Nanobody edits against the chi subunit of DNA polymerase III, one design at a time

The target is the chi subunit of DNA polymerase III from Methylophilaceae. Target sequence: MTRIEFFFNVSDKLQHALQLSAKALGKRRKLLIYAQSAAEAQRFQHLLWTQDAVSFHANCSSDDALAAETPLVVMWQEGALPHDDILVNLQAEQPLWFSRFTRLIEIVGVDEADKAAARQRYRFYRDRGYEIRSFDANGGALV
The starting binder is a nanobody, numbered sequentially along the chain: QVQLQESGGGLVQPGGSLRLSCAASGTIIARNDMGWYRQAPGKERELVASIEIFSDTKYAESVEGRFTISRDNVKNTLYLQMNSLKPEDTAMYYCRDEDRGSWGQGTQVTVSS

Predicted complex (target, then binder):
């Protein structure tokens, strides 16, 4: 059953997703990053390449021929799912296929529109009985 | 079945402080939007303070800076710290689970000399 983690009060979602990706890849986990758009996906891929001068993090788009062999895959539209370990959702709505993954990570920004969308996703998972843990990016309350 | 039970009300002098508690069962306070409301005699029930799922808080203008909403997720309890109390704060205070629409029975706060 998918375990769901919310990181809230995040001032920079892509930097937070980068930090989560680096940690998970260091533990040899596989990630799928579900970006809100192609432009966001490209920005995230750029950050991966420019902010890790001493390490290489293999990544590709979800429609790449190497997607199944690549530990970090970036997707911005629904398509083939190359692995089933960790999903990081950057979309405003919950991905209906999230339950195929062992873990779902949700990131909540600081602006009101993003928080409102995130509360709807939280209620969706809560009302369906999923295990949810929440972490304050500013070091606040834990569940 | 959601049950909310308020406590901590009482009689206090102007300028005094009280801390209200709302113990919950059948719901998890950390997972819901929660609120404190009050109703003075002859008046409509009004929102005093709220705390959302991601811990954002809102206050009525009349209590901002004097009241603080908080929660203890381990004890599954919602709090309202009321400082610098005034006679106009006299009311029955209610805890509400905003997502479930459930109310507590209320606790009386009376501010008088």
């Amino acid at each position: 059953m998918t375990r769901i983690e919310f990181f809230f009060n995040v001032s920079d979602k892509l930097q937070h997703a980068l930090q989560l990706s680096a940690k998970a890849l260091g533990k040899r986990r596989k990630l799928l990053i579900y970006a809100q758009s192609a432009a966001e996906a490209q920005r995230f891929q750029h950050l991966l390449w420019t902010q890790d001068a001493v390490s290489f993090h293999a990544n590709c788009s979800s429609d790449d021929a190497l997607a199944a062999e690549t530990p970090l895959v970036v997707m911005w539209q629904e398509g083939a799912l190359p692995h089933d370990d960790i999903l990081v959702n950057l979309q405003a709505e919950q991905p209906l296929w999230f339950s195929r993954f062992t873990r779902l990570i949700e990131i909540v920004g600081v602006d009101e529109a993003d928080k409102a969308a995130a509360r709807q996703r939280y209620r969706f998972y809560r009302d369906r009985g999923y295990e949810i843990r929440s972490f304050d990016a500013n070091g606040g309350a834990l569940v | 079945q959601v049950q909310l039970q308020e406590s901590g009300g009482g009689l206090v002098q102007p300028g005094g402080s009280l801390r209200l508690s709302c113990a919950a069962s059948g719901t998890i306070i950390a997972r819901n939007d929660m609120g404190w409301y009050r109703q003075a005699p002859g008046k409509e029930r009004e929102l005093v303070a709220s705390i959302e799922i991601f811990s954002d808080t809102k206050y009525a203008e009349s209590v901002e800076g004097r009241f603080t909403i908080s929660r203890d997720n381990v004890k599954n309890t919602l709090y309202l710290q009321m400082n610098s109390l005034k006679p106009e704060d006299t009311a029955m205070y209610y805890c509400r689970d905003e997502d479930r629409g459930s109310w507590g029975q209320g606790t009386q706060v009376t501010v008088s000399s």
The structures and binding outcomes below all come out of computer models; nobody measured any of them.

The first design put leucine in place of Ile53, in CDR2, and leucine in place of Arg100, in CDR3. With both edits, the binder's association with the target was predicted to deteriorate. Ile53 had packed against the target's Tyr122 and Arg123, while Arg100 sat near the target's Arg126, positive beside positive. Neither leucine could be placed reliably, so the contacts don't explain the result, and the two edits can't be separated. The starting design stayed the best design so far.

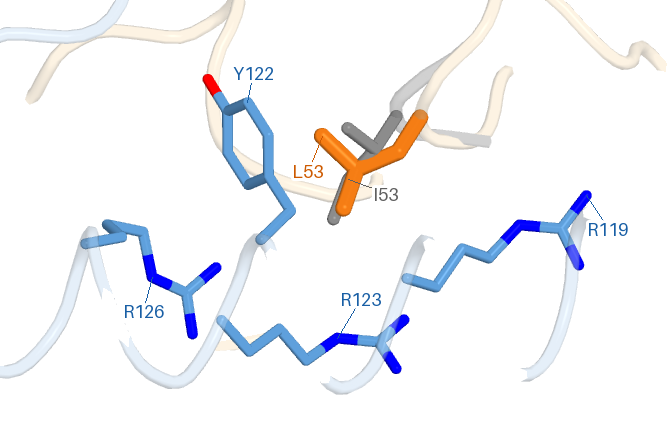
Close-up of leucine in place of Ile53, with the old side chain gray, the new one orange and the target's Arg119, Tyr122, Arg123 and Arg126 blue. These views use one predicted model apiece and draw its polar contacts as dashes; some don't hold up in repeat predictions, and the text doesn't count them.

Next came tyrosine in place of Asn32, in CDR1. Predicted change in binding: an increase. Asn32 had made a hydrogen bond to the target's Arg126; Tyr32 packed against that same arginine instead. Asp56 also picked up a salt bridge with the target's Arg119, and Arg100 no longer crowded Arg126. My inference is that an aromatic ring gives the arginine side chain more surface to lie against than a small asparagine does. This became the best design so far.

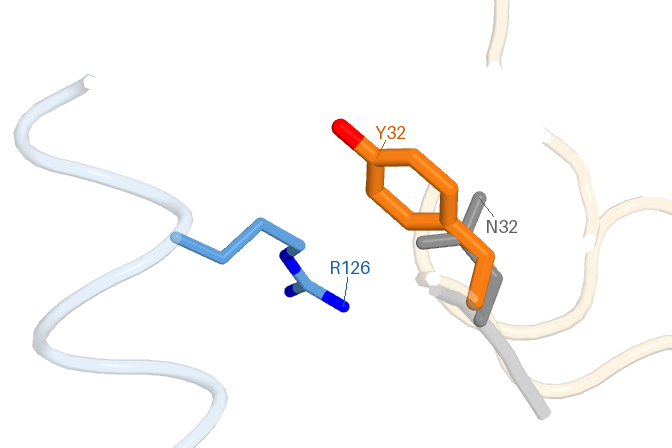
Close-up of tyrosine in place of Asn32, with the target's Arg126.

The following design carried two edits, arginine in place of Ala30 in CDR1 and glutamate in place of Asp99 in CDR3. Against the best design so far, the pair was predicted to bind more strongly. Ala30 had made only marginal contact with the target's Tyr122, whereas Arg30 packed against Val143. Glu99 kept the salt bridges Asp99 had made with the target's Arg123 and Arg126, and also packed on Arg123. Asp56 lost its salt bridge with Arg119, while Glu52 no longer sat close to the like-charged Glu112 of the target. Keeping an acid between two arginines makes sense, but nothing here says which edit helped. Both were carried forward.

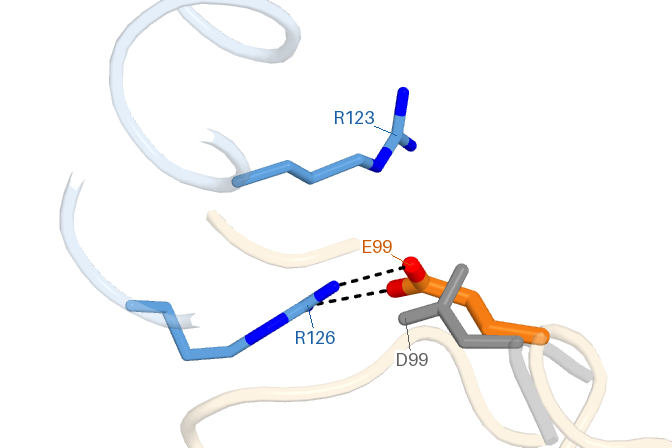
Close-up of glutamate in place of Asp99, with the target's Arg123 and Arg126.

Then threonine in place of Asp56, in CDR2. Should the binder carry this edit, its affinity for the target was expected to hold about steady. Asp56 had a salt bridge with the target's Lys115 but also sat near Glu112, a like charge. Thr56 gave up both and made a hydrogen bond to Arg119. Losing a repulsion along with an attraction may be why the balance barely moved. The best design so far kept its aspartate.

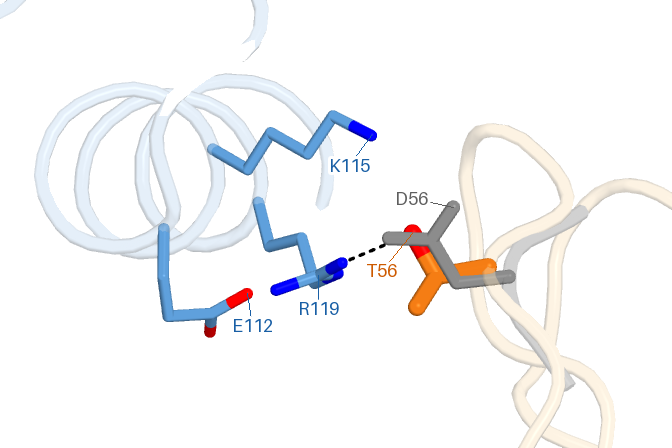
Close-up of threonine in place of Asp56, with the target's Glu112, Lys115 and Arg119.

Histidine in place of Arg31, in CDR1, was the next edit. With it, the predicted association seemed to hold at about the same level. Arg31 packed on the target's Tyr122 and Arg126, and its backbone hydrogen-bonded to Arg126. His31 kept all of that and added a hydrogen bond to Tyr122. Histidine is smaller but still polar and able to pack, which may be why it served about as well. It was not carried forward.

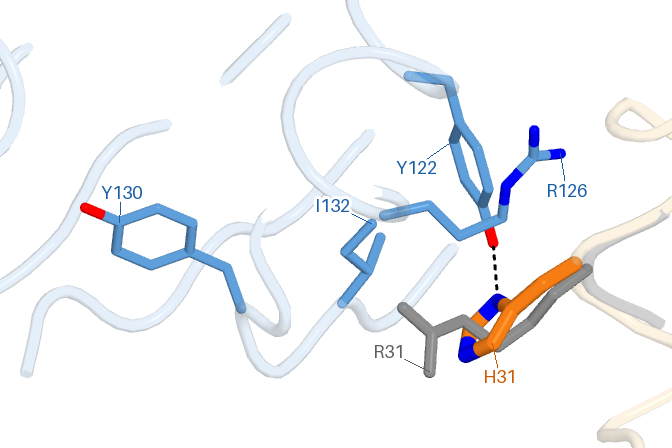
Close-up of histidine in place of Arg31, with the target's Tyr122, Arg126, Tyr130 and Ile132.

Another CDR1 edit followed, tryptophan in place of Asp33. Predicted change in binding: none to speak of. Asp33 had formed a salt bridge with the target's Arg123, and Trp33 only grazed that residue. Meanwhile Glu52 gained a salt bridge with Arg123, and Asp56 one with Arg119. Presumably the other acids made up for the lost charge. The best design so far stayed as it was.

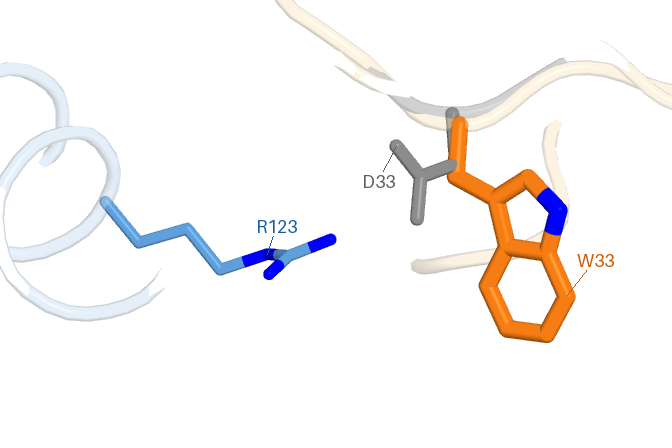
Close-up of tryptophan in place of Asp33, with the target's Arg123.

The next design combined tryptophan in place of Tyr32 with threonine in place of Ile53. Against the best design so far, it was predicted to be far weaker. Before the edits, Tyr32 packed on the target's Arg126, and Ile53 on Tyr122 and Arg123. Neither replacement had a trustworthy position in the model, so the contacts offer no explanation, and the blame can't be divided between the two. Both edits were dropped.

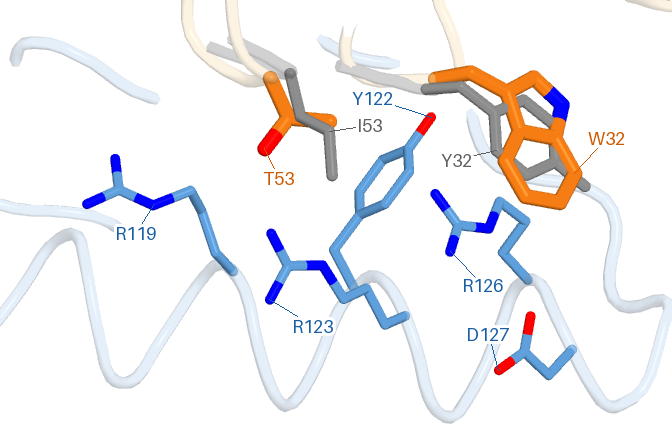
Close-up of threonine in place of Ile53 and tryptophan in place of Tyr32, with the target's Arg119, Tyr122, Arg123, Arg126 and Asp127.

Then came lysine in place of Glu52, in CDR2. Should the binder carry it, its affinity for the target was predicted to rise. On paper that is surprising: Glu52 had a salt bridge with the target's Arg119, while Lys52 packs on Arg119 with a like charge beside it. Around it, though, Asp56 regained a salt bridge with Arg119, and the backbone of Ile53 formed a hydrogen bond to the same arginine. Those neighboring gains may outweigh the repulsion, though that is only an inference. Lys52 joined the best design so far.

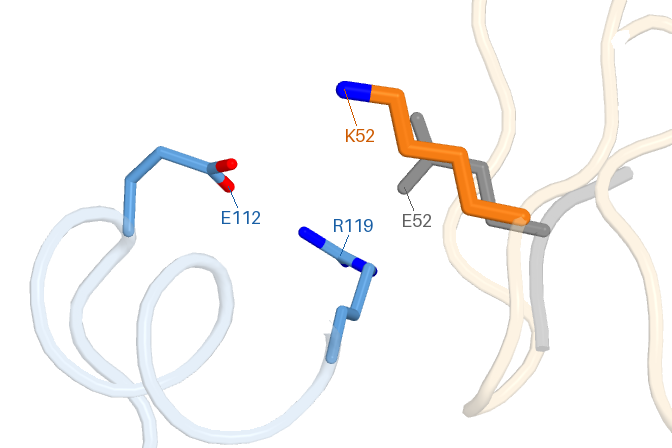
Close-up of lysine in place of Glu52, with the target's Glu112 and Arg119.

The next edit was tyrosine in place of Phe54, in CDR2. With it, the association was predicted to deteriorate badly. Phe54 packed on the target's Phe6, Phe8, Val108, Ala118, Arg119 and Tyr122, and Tyr54 touched all six as well. The only listed loss was Ile53 packing on Arg123. Tyrosine is phenylalanine plus a hydroxyl, so a likely reason is that this mostly nonpolar pocket tolerates the added polar group poorly. Phe54 stayed.

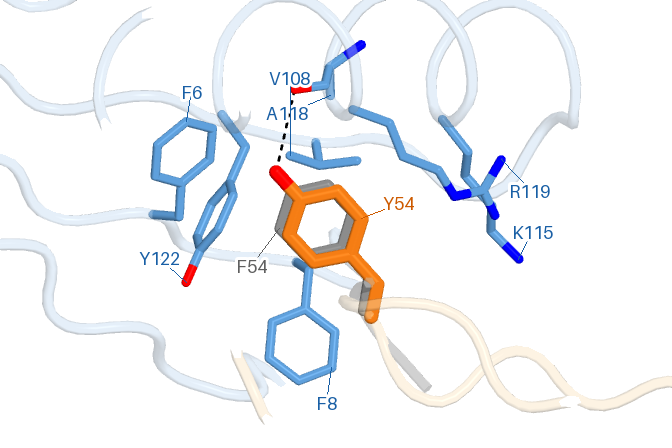
Close-up of tyrosine in place of Phe54, with the target's Phe6, Phe8, Val108, Lys115, Ala118, Arg119 and Tyr122.

Tryptophan in place of Tyr32 came back, this time with valine in place of Ile53. Predicted change in binding: a large decrease. Trp32 still packed on the target's Arg126. Val53 kept its backbone hydrogen bond to Arg119 and its packing on Tyr122, but lost its packing on Arg119 and Arg123, and Glu99 stopped packing on Arg123 too. Valine is smaller than isoleucine, which could account for some lost packing, but the share due to each edit is unknown. Neither was kept.

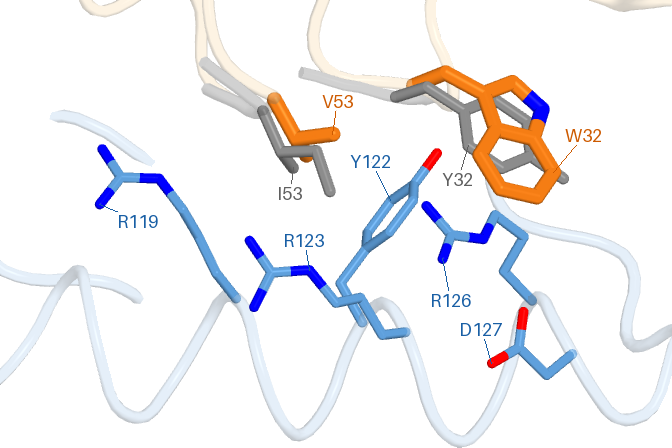
Close-up of valine in place of Ile53 and tryptophan in place of Tyr32, with the target's Arg119, Tyr122, Arg123, Arg126 and Asp127.

The next design had glutamine in place of Arg30 and valine in place of Phe54. Against the best design so far, it was predicted to be far weaker. Gln30 still packed on the target's Val143 and added side-chain hydrogen bonds to the backbone of Leu142 and Val143. Val54 kept Phe8, Val108 and Arg119 but lost Phe6, Ala118 and Tyr122. The smaller side chain probably fills the pocket less well, though the pair was never split. Both edits were discarded.

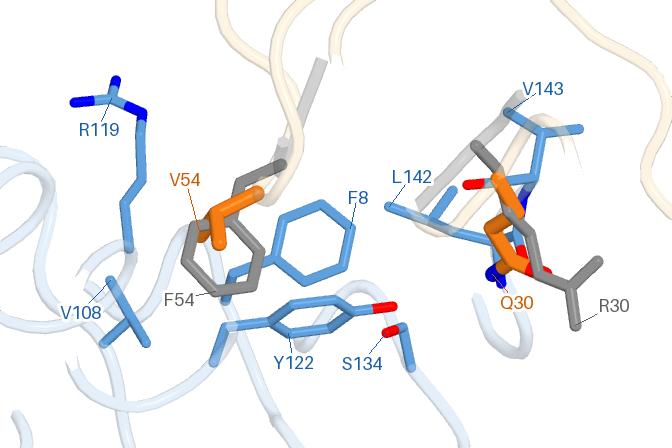
Close-up of valine in place of Phe54 and glutamine in place of Arg30, with the target's Phe8, Val108, Arg119, Tyr122, Ser134, Leu142 and Val143.

Leucine in place of Asp56 was tried next. Should the binder carry it, its affinity for the target was predicted to fall. By now Asp56 had salt bridges with both Lys115 and Arg119 of the target, despite sitting near Glu112. Leu56 only packed on Arg119. A nonpolar side chain can neither pair with these charges nor hydrogen-bond to them, which is the probable cost. Asp56 remained.

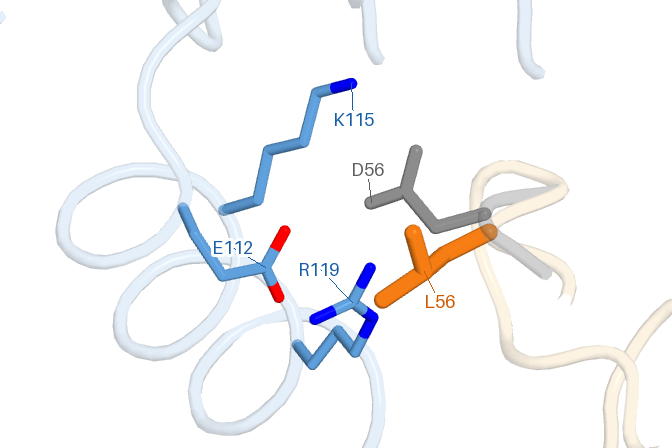
Close-up of leucine in place of Asp56, with the target's Glu112, Lys115 and Arg119.

Two CDR2 edits came next, phenylalanine in place of Ile53 and glutamine in place of Asp56. With the pair, the association was predicted to deteriorate severely. Ile53 had been packing on the target's Arg119, Tyr122 and Arg123, and Asp56 held its two salt bridges. Neither new side chain could be positioned with confidence, so the contacts can't say what went wrong or which edit mattered more. The best design so far was unchanged.

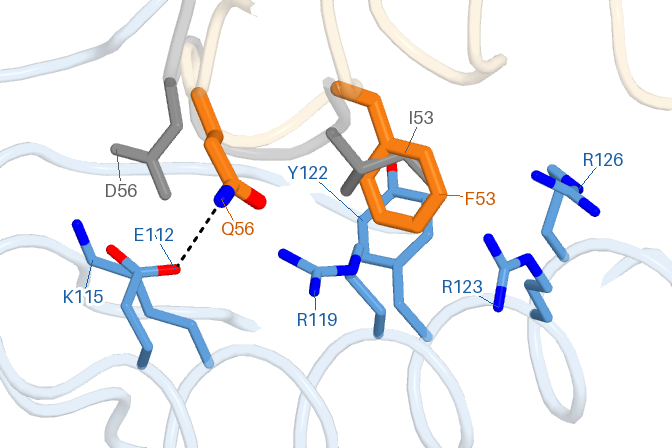
Close-up of phenylalanine in place of Ile53 and glutamine in place of Asp56, with the target's Glu112, Lys115, Arg119, Tyr122, Arg123 and Arg126.

Then asparagine in place of Asp56 was paired with isoleucine in place of Glu99. Predicted change in binding: a large decrease. Glu99 had been bridging the target's Arg123 and Arg126, and an uncharged isoleucine can't form salt bridges. That may be part of the story, but both replacements were poorly placed in the model and the edits came together. Neither was carried forward.

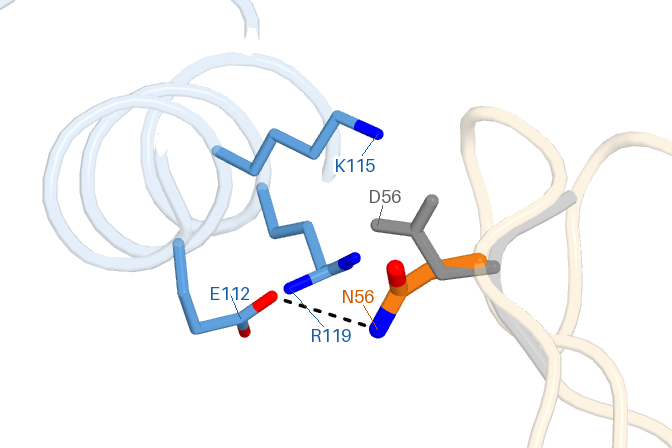
Close-up of asparagine in place of Asp56, with the target's Glu112, Lys115 and Arg119.

Serine in place of Lys52 followed. Against the best design so far, it was predicted to be weaker. Lys52 had packed on the target's Arg119; Ser52 made no lasting contact. The backbone hydrogen bond from Ile53 to Arg119, the packing of Ile53 on Arg123 and the salt bridge from Asp56 to Arg119 also disappeared. Serine is probably too short to replace the lysine's packing. Lys52 stayed.

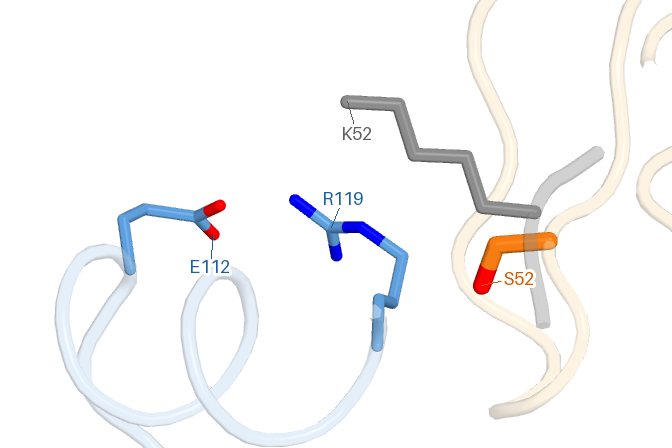
Close-up of serine in place of Lys52, with the target's Glu112 and Arg119.

The next design joined glutamine in place of Tyr32 to phenylalanine in place of Asp56. Should the binder carry both, its affinity for the target was predicted to fall sharply. Gln32 swapped packing on the target's Arg126 for a hydrogen bond to it. Phe56 packed on Lys115 but lost the salt bridges with Lys115 and Arg119, and the Ile53 backbone hydrogen bond went as well. Losing the ring at one position and the charge at the other both look unhelpful, but they can't be weighed separately. Both edits were rejected.

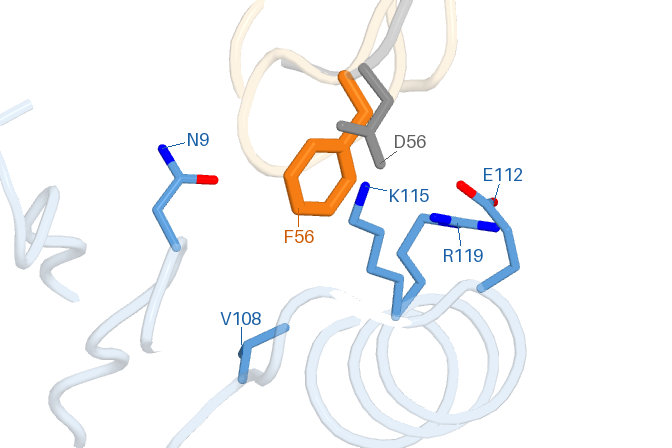
Close-up of phenylalanine in place of Asp56, with the target's Asn9, Val108, Glu112, Lys115 and Arg119.

Leucine in place of Arg31 was next. With this edit, the association was predicted to deteriorate. Yet Leu31 still packed on the target's Tyr122 and Arg126 and kept the backbone hydrogen bond to Arg126, so the listed contacts don't explain the drop. Arg31 was retained.

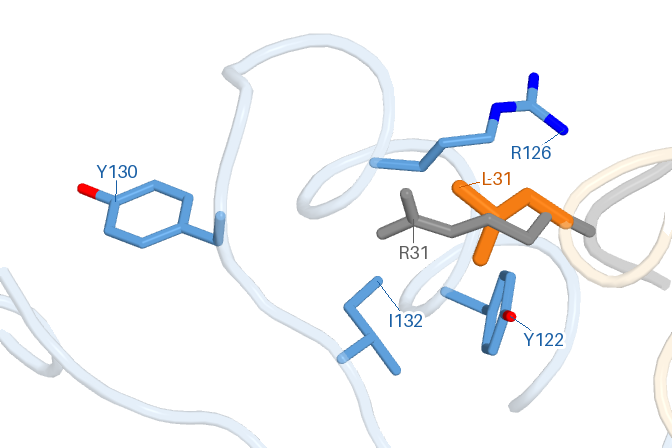
Close-up of leucine in place of Arg31, with the target's Tyr122, Arg126, Tyr130 and Ile132.

Last was serine in place of Asp56. Predicted change in binding: roughly none. Ser56 traded the salt bridges with the target's Lys115 and Arg119 for hydrogen bonds to Glu112 and Arg119. As with threonine, a small hydroxyl side chain can apparently stand in for the acid here. The best design so far kept Asp56.

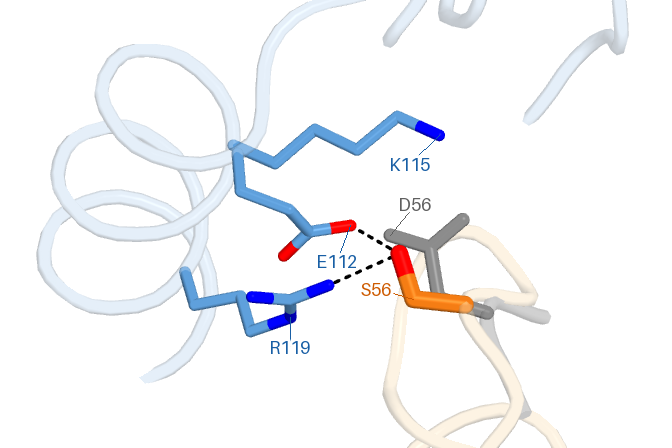
Close-up of serine in place of Asp56, with the target's Glu112, Lys115 and Arg119.

That leaves the design with Arg30, Tyr32, Lys52 and Glu99 as the overall best, predicted to bind far more strongly than the starting nanobody: QVQLQESGGGLVQPGGSLRLSCAASGTIIRRYDMGWYRQAPGKERELVASIKIFSDTKYAESVEGRFTISRDNVKNTLYLQMNSLKPEDTAMYYCRDEERGSWGQGTQVTVSS

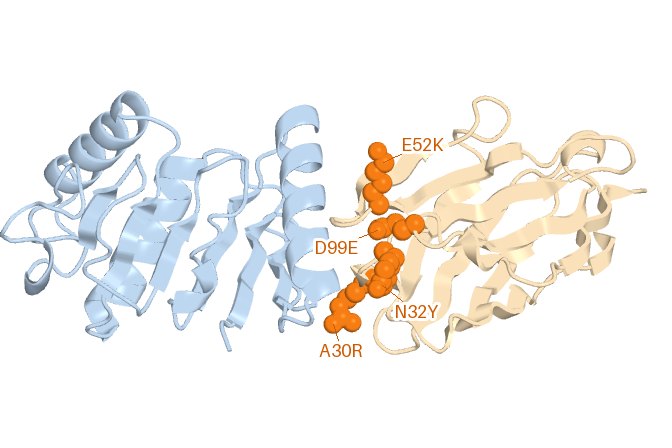
The whole final complex, with the target pale blue, the binder pale orange and the side chains that differ from the start shown as orange spheres.

So what does this target want from a binder? The predictions favor a nonpolar anchor with acids and an aromatic ring set among the target's arginines. Position 54 is the anchor: keep phenylalanine, since tyrosine alone cost a great deal, and valine fared badly too, though alongside another edit. At 53, isoleucine is the safe choice; leucine, threonine, valine and phenylalanine all came with losses, but never on their own.

At 32, tyrosine beat asparagine. Tryptophan and glutamine appeared only in losing pairs, so their own effects are open. At 99, keep an acid facing Arg123 and Arg126; glutamate arrived together with Arg30, so neither has proven credit. Position 33 is more forgiving, as tryptophan matched aspartate.

At 52, lysine was favored over both glutamate and serine, even beside Arg119, so don't choose by charge matching alone. At 56, use aspartate, serine or threonine and avoid leucine; asparagine, glutamine and phenylalanine were never tested alone. At 31, arginine or histidine is favored over leucine.